Designing a minibinder for the ribonuclease P protein

How can a small helical protein grip a surface that mixes positive charges, oily side chains and exposed backbone? Each has different chemical needs once water is pushed aside. The target here is the protein component of ribonuclease P from Bacteroidales, and the binder has 64 residues. Every structure and binding verdict below comes from computation, not experiment.

Target sequence: MSFRLYKKEKLRGEITVARLFDRSVEGNCSALVFPLRVAFSLNDRRAVKCPQFLVSIPKKRLHHAVDRVKMRRRVREAYRLNRHLLPPDLPVDIAFIYVASELKDYAAVERAVTRLLTKISQTLAPDSNDNQ

Starting binder: QESKMEMYYRIIDYVGRVLKREAGMGLEDLSGEKQQALLAAIDDLIFGKMSPAEFEAFLRRLMQ

Folding the sequences together gives this model.
């Protein structure tokens, strides 16, 4: 698939991240597979019905901008290659948050992304198989 | 003024140091169930539902 498909999958805004981590909001979920934490929630009201994601890599996690760019690319690539683990019409907002204090290799990142996507699907779309 | 995300990072770094010092392990060495329990415990600590003393007891159980 081309990189152009990611534009529709991009979750926007710093406010969205704060909202996803608000544990008082019903339906906000989170999971941890080191080196990533994920916050996710259904957003039935948005016009875009596919999953949308963002990647947050704070400066205090990786001090050098080149390392943050590199890690962001690793998470985005792992997502692109494994997004089939989510229903394509599931309107979920996803925030991947880097929680390690050092650069982790692609294998570690892909394992985490794969397990987190599976967890999101199992949490939000179990009904896709329950009626059969 | 520390945000809840900044508190989370400070706590996860502390946990990483405790795991290494006390058990010779990293966060990646915890089972999936233990990682999920840790996430919940950190949230409870941040939101005041778990005291620091209770969190320390949780960490001891997490390591064994």

Each step mutates the current lead, meaning the best binder so far, beginning with the starting design. All mutations are in the binder.

Problem 1. Claim: changing isoleucine 12 to tryptophan and glutamate 28 to valine gives a better binder than the current lead. Agree or disagree?

Solution. Disagree; it is predicted to bind far worse. Binder Ile12 only grazes target Arg61 and Val99 from the first helix, while Glu28, in the binder's loop, rests against target Phe34. The variant cannot be placed reliably on the target, and neither mutation can be blamed alone.

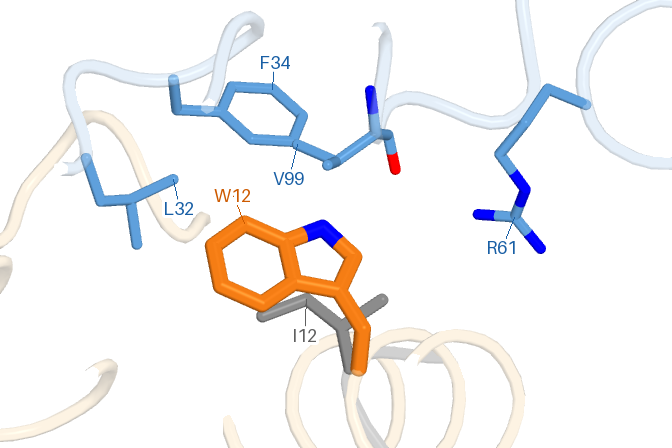
Isoleucine 12 to tryptophan, overlaid on the earlier pose, with the old side chain gray, the new one orange, and target Leu32, Phe34, Arg61 and Val99 blue. These views use one predicted model apiece and draw its polar contacts as dashes; the discussion ignores those that don't recur across predictions.

Problem 2. Identify the impact of tyrosine 9 to serine on binding strength.

Solution. Predicted binding strength falls sharply. On the binder's first helix, Tyr9 lies against target Pro58, Arg61 and Val99. With serine, no dependable binding arrangement emerges. A small polar side chain probably leaves too much of this patch uncovered.

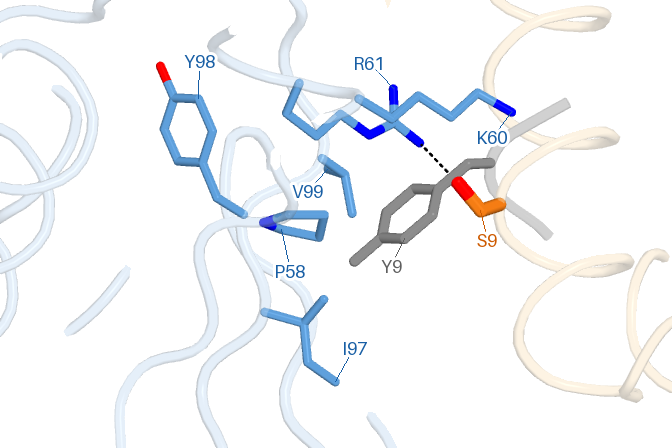
Tyrosine 9 to serine, near target Pro58, Arg61 and Val99.

Problem 3. Could you say whether glutamine 35 to methionine, with leucine 39 to tyrosine, is likely to hurt the interaction?

Solution. Yes, it is predicted to hurt badly. On the binder's second helix, Gln35 touches target Leu32 and hydrogen bonds to the backbone of target Phe34. Binder Leu39 covers the target's strand residues Ser30, Ala31, Leu32 and Arg37. Methionine lacks glutamine's amide and tyrosine adds bulk, so either could contribute, but the variant's placement is too uncertain to tell.

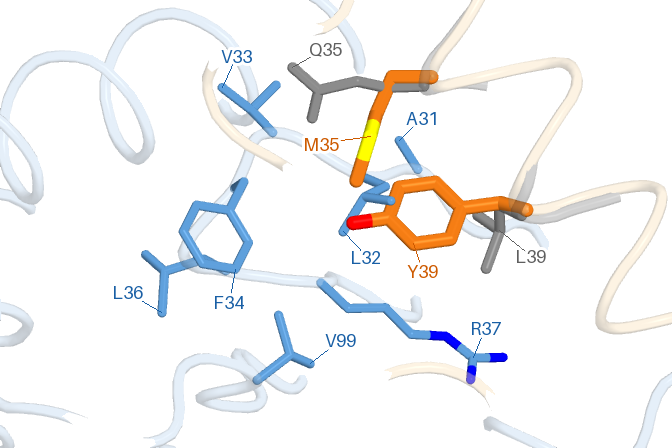
Glutamine 35 to methionine and leucine 39 to tyrosine, overlaid on the earlier pose near target Leu32, Phe34 and Arg37.

Problem 4. Is glutamate 6 to aspartate, with leucine 39 to phenylalanine, predicted to improve on the current lead?

Solution. No, the prediction is a step backward. On the binder's first helix, Asp6 forms a salt bridge with target Lys60, which Glu6 hardly reaches. Binder Phe39 keeps most of leucine's neighbors but loses target Ala31. The ring may fit the strand less well, although the two effects are not separated.

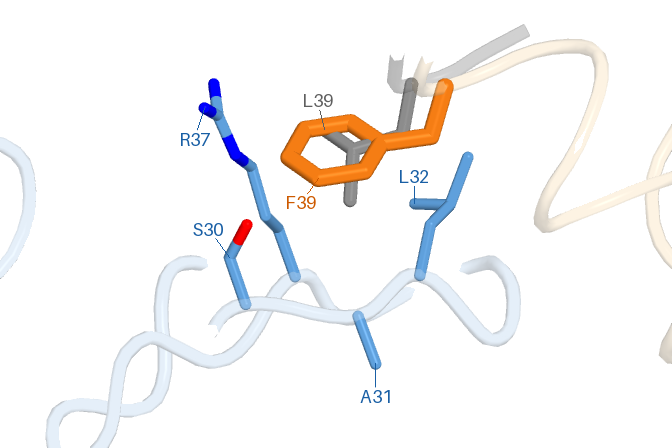
Leucine 39 to phenylalanine, beside target Ser30, Ala31, Leu32 and Arg37.

Problem 5. Claim: the isoleucine 12 to leucine variant binds better than the current lead. Agree or disagree?

Solution. Disagree; predicted binding is about equal. Binder Leu12 settles against target Val99, which isoleucine only brushes, but binder Tyr8 loses its own contact there. One contact seems to replace another, and the mutation is not kept.

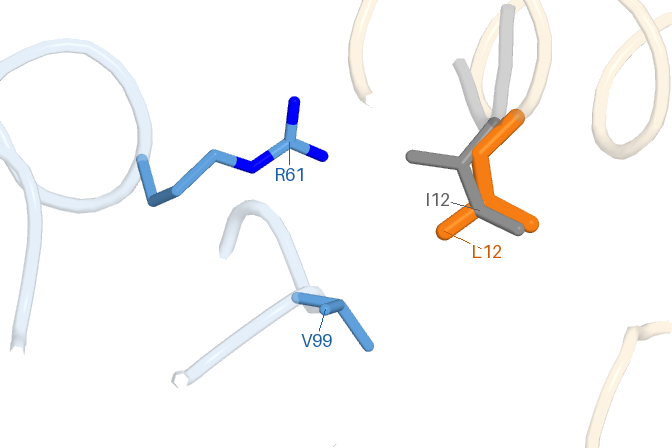
Isoleucine 12 to leucine, near target Arg61 and Val99.

Problem 6. Identify the impact of glutamine 36 to serine on binding strength.

Solution. Computed binding strength decreases. From the second helix, binder Gln36 hydrogen bonds to the backbone of target Ser30 and touches target Ala31. Serine makes no lasting contact, probably because its hydroxyl sits on too short a side chain.

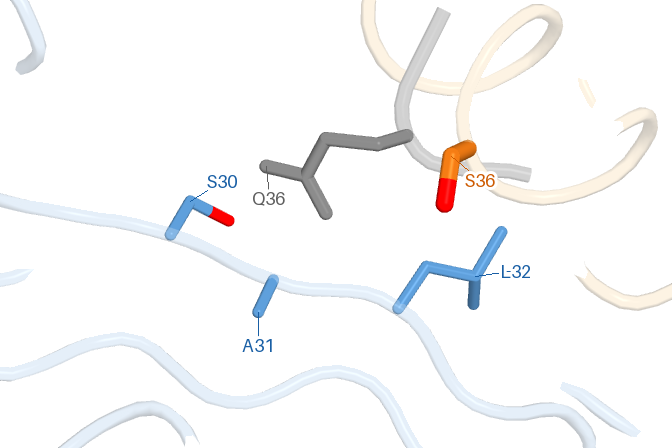
Glutamine 36 to serine, beside target Ser30, Ala31 and Leu32.

Problem 7. Is glutamate 28 to proline likely to hurt the interaction?

Solution. Yes, weaker binding is expected. Binder Glu28 leans on target Phe34, whereas the proline variant has no trustworthy placement. The loop may need glutamate's flexible, charged side chain, though there are no new contacts to confirm this.

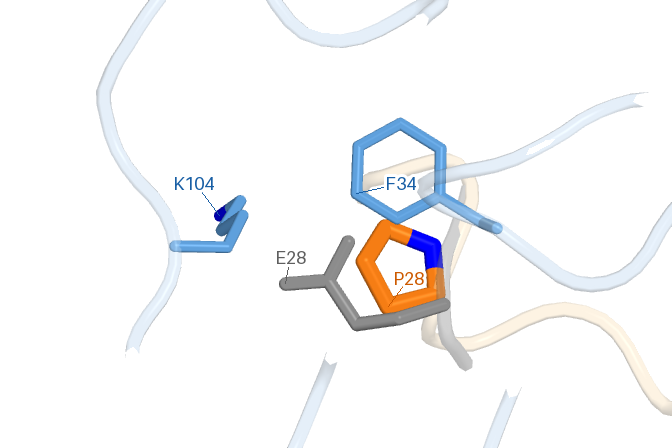
Glutamate 28 to proline, near target Phe34 and Lys104.

Problem 8. Would you expect glutamate 6 to threonine, with leucine 27 to tyrosine, to improve on the current lead?

Solution. No, it is a predicted setback. Binder Thr6 skims target Lys60 just as glutamate does, and Tyr27 in the binder's loop meets target Phe34 just as leucine does. The contacts do not explain the loss.

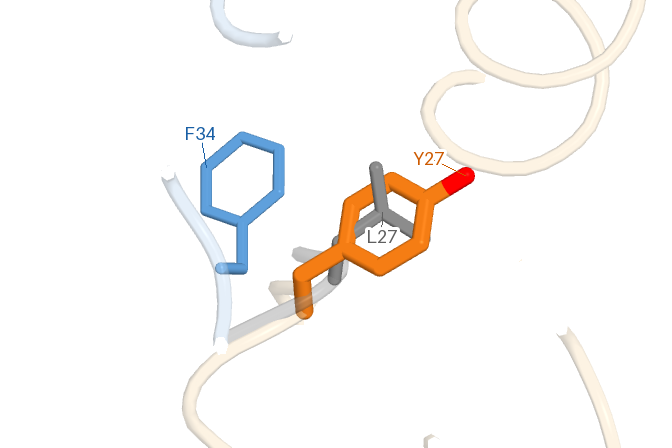
Leucine 27 to tyrosine, beside target Phe34.

Problem 9. Claim: glutamine 35 to valine makes a better binder than the current lead. Agree or disagree?

Solution. Disagree; modelled binding is far worse, and the complex becomes uncertain. Valine's short, nonpolar side chain cannot reproduce the hydrogen bond from binder Gln35 to the backbone of target Phe34. Methionine in step 3 also removes the amide, consistent with that bond helping to position the binder.

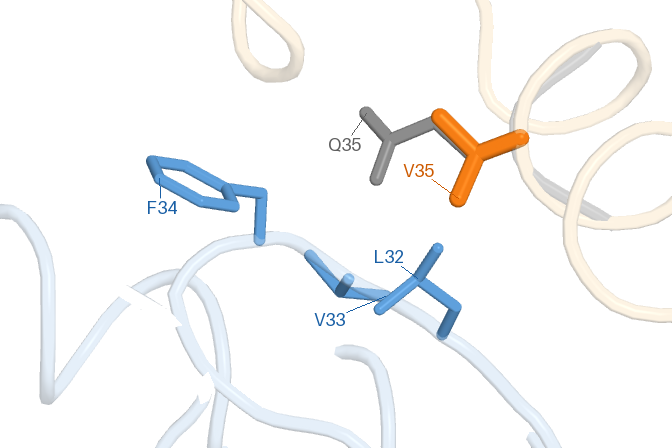
Glutamine 35 to valine, overlaid on the earlier pose near target Leu32, Val33 and Phe34.

Problem 10. Identify the impact of glutamate 28 to tyrosine on binding strength.

Solution. Predicted binding strength drops steeply. Binder Glu28 touches target Phe34, so an aromatic replacement might seem natural, yet the variant finds no convincing position. Together with the proline result, this suggests that glutamate's shape or charge matters here.

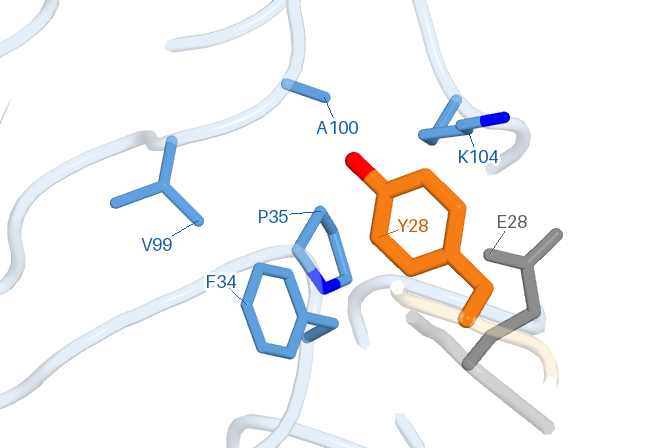
Glutamate 28 to tyrosine, near target Phe34, Pro35 and Lys104.

Problem 11. Could you say whether tyrosine 8 to valine, with tyrosine 9 to tryptophan, is likely to hurt the interaction?

Solution. Yes, the predicted harm is large. Binder Tyr8 lies against target Arg37 and Val99, and its neighbor Tyr9 against target Pro58, Arg61 and Val99. Shrinking one while enlarging the other may unseat the first helix, but the new contacts cannot be assigned reliably.

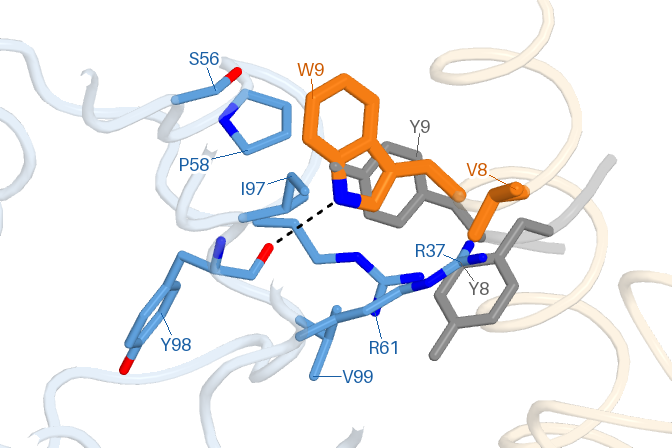
Tyrosine 8 to valine and tyrosine 9 to tryptophan, near target Arg37, Pro58, Arg61 and Val99.

Problem 12. Is tyrosine 9 to leucine predicted to improve on the current lead?

Solution. Yes, predicted binding improves. Binder Leu9 retains tyrosine's contacts with target Pro58, Arg61 and Val99, so the list of neighbors does not explain the gain. Leucine plausibly supplies the nonpolar surface that serine lacks while fitting more easily than a large ring. This variant becomes the current lead.

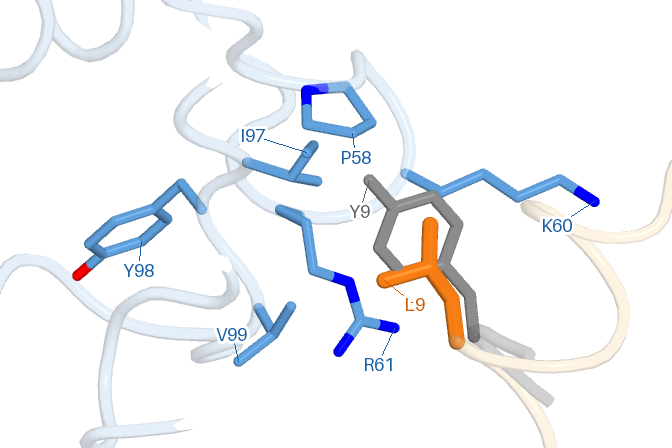
Tyrosine 9 to leucine, near target Pro58, Arg61 and Val99.

Problem 13. Claim: the tyrosine 8 to phenylalanine variant binds better than the current lead. Agree or disagree?

Solution. Agree; it is predicted to bind far better. Binder Phe8 still lies against target Arg37 and Val99, although binder Glu28 loses contact with target Phe34. The mutation removes only a hydroxyl, which may spare the cost of burying a polar group without a good partner. Phe8 joins Leu9 in the current lead.

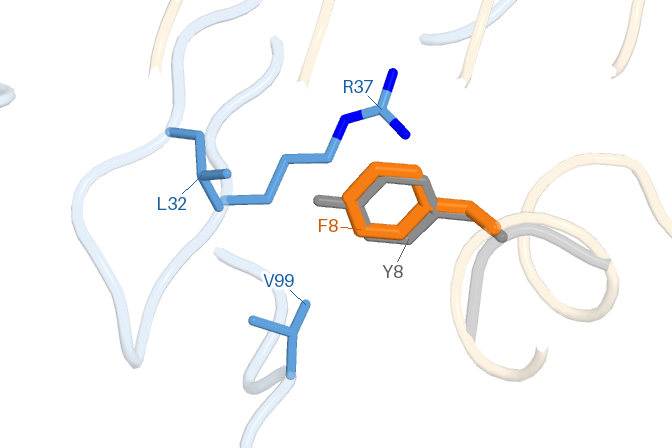
Tyrosine 8 to phenylalanine, beside target Leu32, Arg37 and Val99.

Problem 14. Identify the impact of leucine 27 to isoleucine, with phenylalanine 47 to aspartate, on binding strength.

Solution. Computed binding strength increases. Binder Ile27 keeps the contact with target Phe34. On the binder's second helix, Asp47 forms a salt bridge with target Arg23, which phenylalanine simply rests against. Elsewhere, binder Ile12 now meets target Leu32 and Phe34, and binder Glu28 regains target Phe34. Charge pairing is a plausible contributor, but neither mutation is tested alone. Both are carried forward.

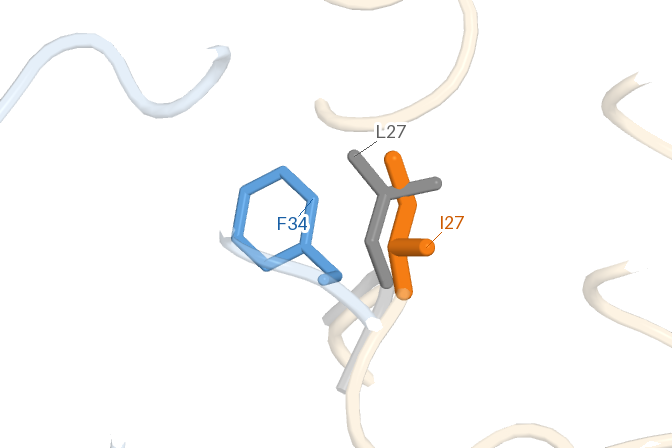
Leucine 27 to isoleucine, beside target Phe34.

Problem 15. Is leucine 39 to phenylalanine, with aspartate 43 to phenylalanine, likely to hurt the interaction?

Solution. Yes, much weaker binding is expected. Binder Phe39 keeps leucine's neighbors. Along the same helix, Phe43 touches target Arg23 and Arg37, but loses aspartate's backbone hydrogen bond with the former and salt bridge with the latter. Binder Ile12 also leaves target Leu32, and binder Gln36 loses its hold on target Ala31 and Leu32. Lost charge pairing and added bulk may both contribute.

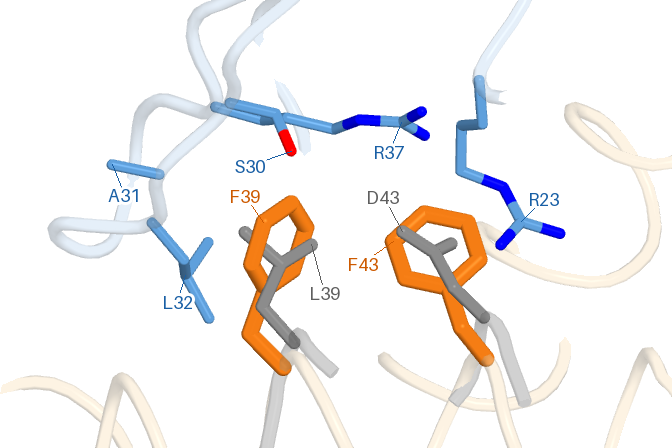
Leucine 39 and aspartate 43 each changed to phenylalanine, near target Arg23, Leu32 and Arg37.

Problem 16. Would you expect aspartate 44 to alanine to improve on the current lead?

Solution. No, the predictions are roughly equal. Asp44, on the binder's second helix, forms a salt bridge with target Arg23, while alanine makes no persistent contact. Binder Asp43 loses its backbone hydrogen bond to that arginine, and binder Lys4 replaces Lys49 as a nearby like charge. The bridge seems dispensable, perhaps because binder Asp47 also pairs with the arginine. The current lead keeps Asp44.

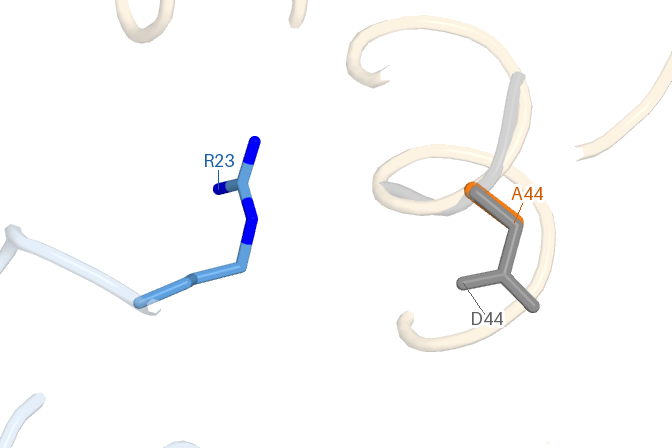
Aspartate 44 to alanine, near target Arg23.

Problem 17. Claim: leucine 39 to threonine makes a better binder than the current lead. Agree or disagree?

Solution. Disagree; modelled binding is far worse. Binder Thr39 only grazes target Ser30, Leu32 and Arg37, where leucine sits closely. Binder Phe8 also loses target Val99, binder Ile12 loses target Phe34, and binder Glu28 loses a salt bridge with target Lys104. Leucine's nonpolar bulk appears to help seat the whole interface.

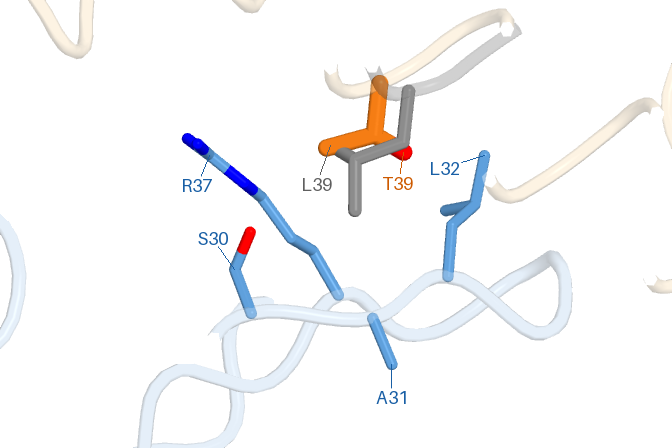
Leucine 39 to threonine, beside target Ser30, Ala31, Leu32 and Arg37.

Problem 18. Identify the impact of glutamate 28 to phenylalanine, with leucine 39 to tyrosine, on binding strength.

Solution. Predicted binding strength decreases greatly, leaving no well-defined complex. Phenylalanine cannot replace the salt bridge from binder Glu28 to target Lys104, and tyrosine may crowd the target strand beneath binder Leu39. Their separate shares are unknown.

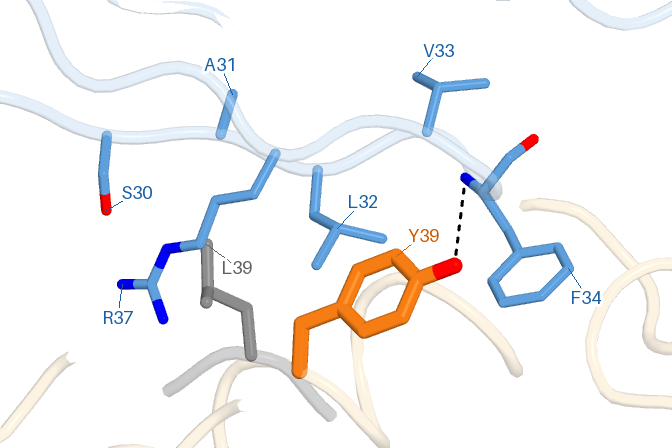
Leucine 39 to tyrosine, near target Ser30, Ala31, Leu32 and Arg37.

Problem 19. Could you say whether glutamine 36 to isoleucine is likely to hurt the interaction?

Solution. Yes, it is predicted to hurt. In the current lead, Gln36 touches target Ala31 and hydrogen bonds to the backbone of target Leu32. Isoleucine merely brushes target Lys119. Taken with the serine result, this suggests that the position needs both reach and a polar tip.

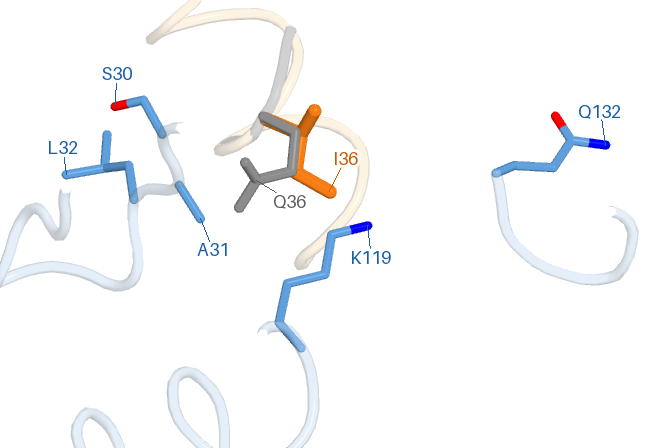
Glutamine 36 to isoleucine, near target Ala31, Leu32 and Lys119.

The best design overall comes from step 14. It carries tyrosine 8 to phenylalanine, tyrosine 9 to leucine, leucine 27 to isoleucine and phenylalanine 47 to aspartate. It is predicted to bind far better than the start, with a confidently modelled interface.

Final binder: QESKMEMFLRIIDYVGRVLKREAGMGIEDLSGEKQQALLAAIDDLIDGKMSPAEFEAFLRRLMQ

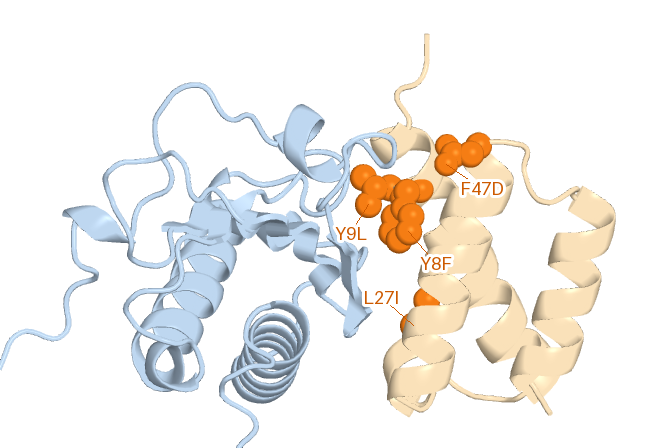
The final complex, with the target pale blue, the binder pale orange, and side chains that differ from the start as orange spheres.

What does this target want? On the binder's first helix, the predictions favor well-sized nonpolar side chains: Phe8 against target Arg37 and Val99, and Leu9 against target Pro58, Arg61 and Val99. On the second helix, they favor Leu39 over the target's strands, with binder Gln35 and Gln36 reaching backbone hydrogen bond partners. Binder Ile12 and Ile27 add contacts with target Phe34.

Around this core, the favored design pairs acids with the target's positive charges. Binder Glu28, Asp43 and Asp47 meet target Lys104, Arg37 and Arg23, respectively, although the evidence for binder positions 43 and 47 comes only from paired mutations. The predictions argue against replacing binder Glu28 or either glutamine, and against small polar residues at binder positions 9 and 39. Aromatic rings at binder positions 12, 27, 39 and 43 also deserve caution, since every variant carrying one is predicted to bind worse, though always alongside another mutation.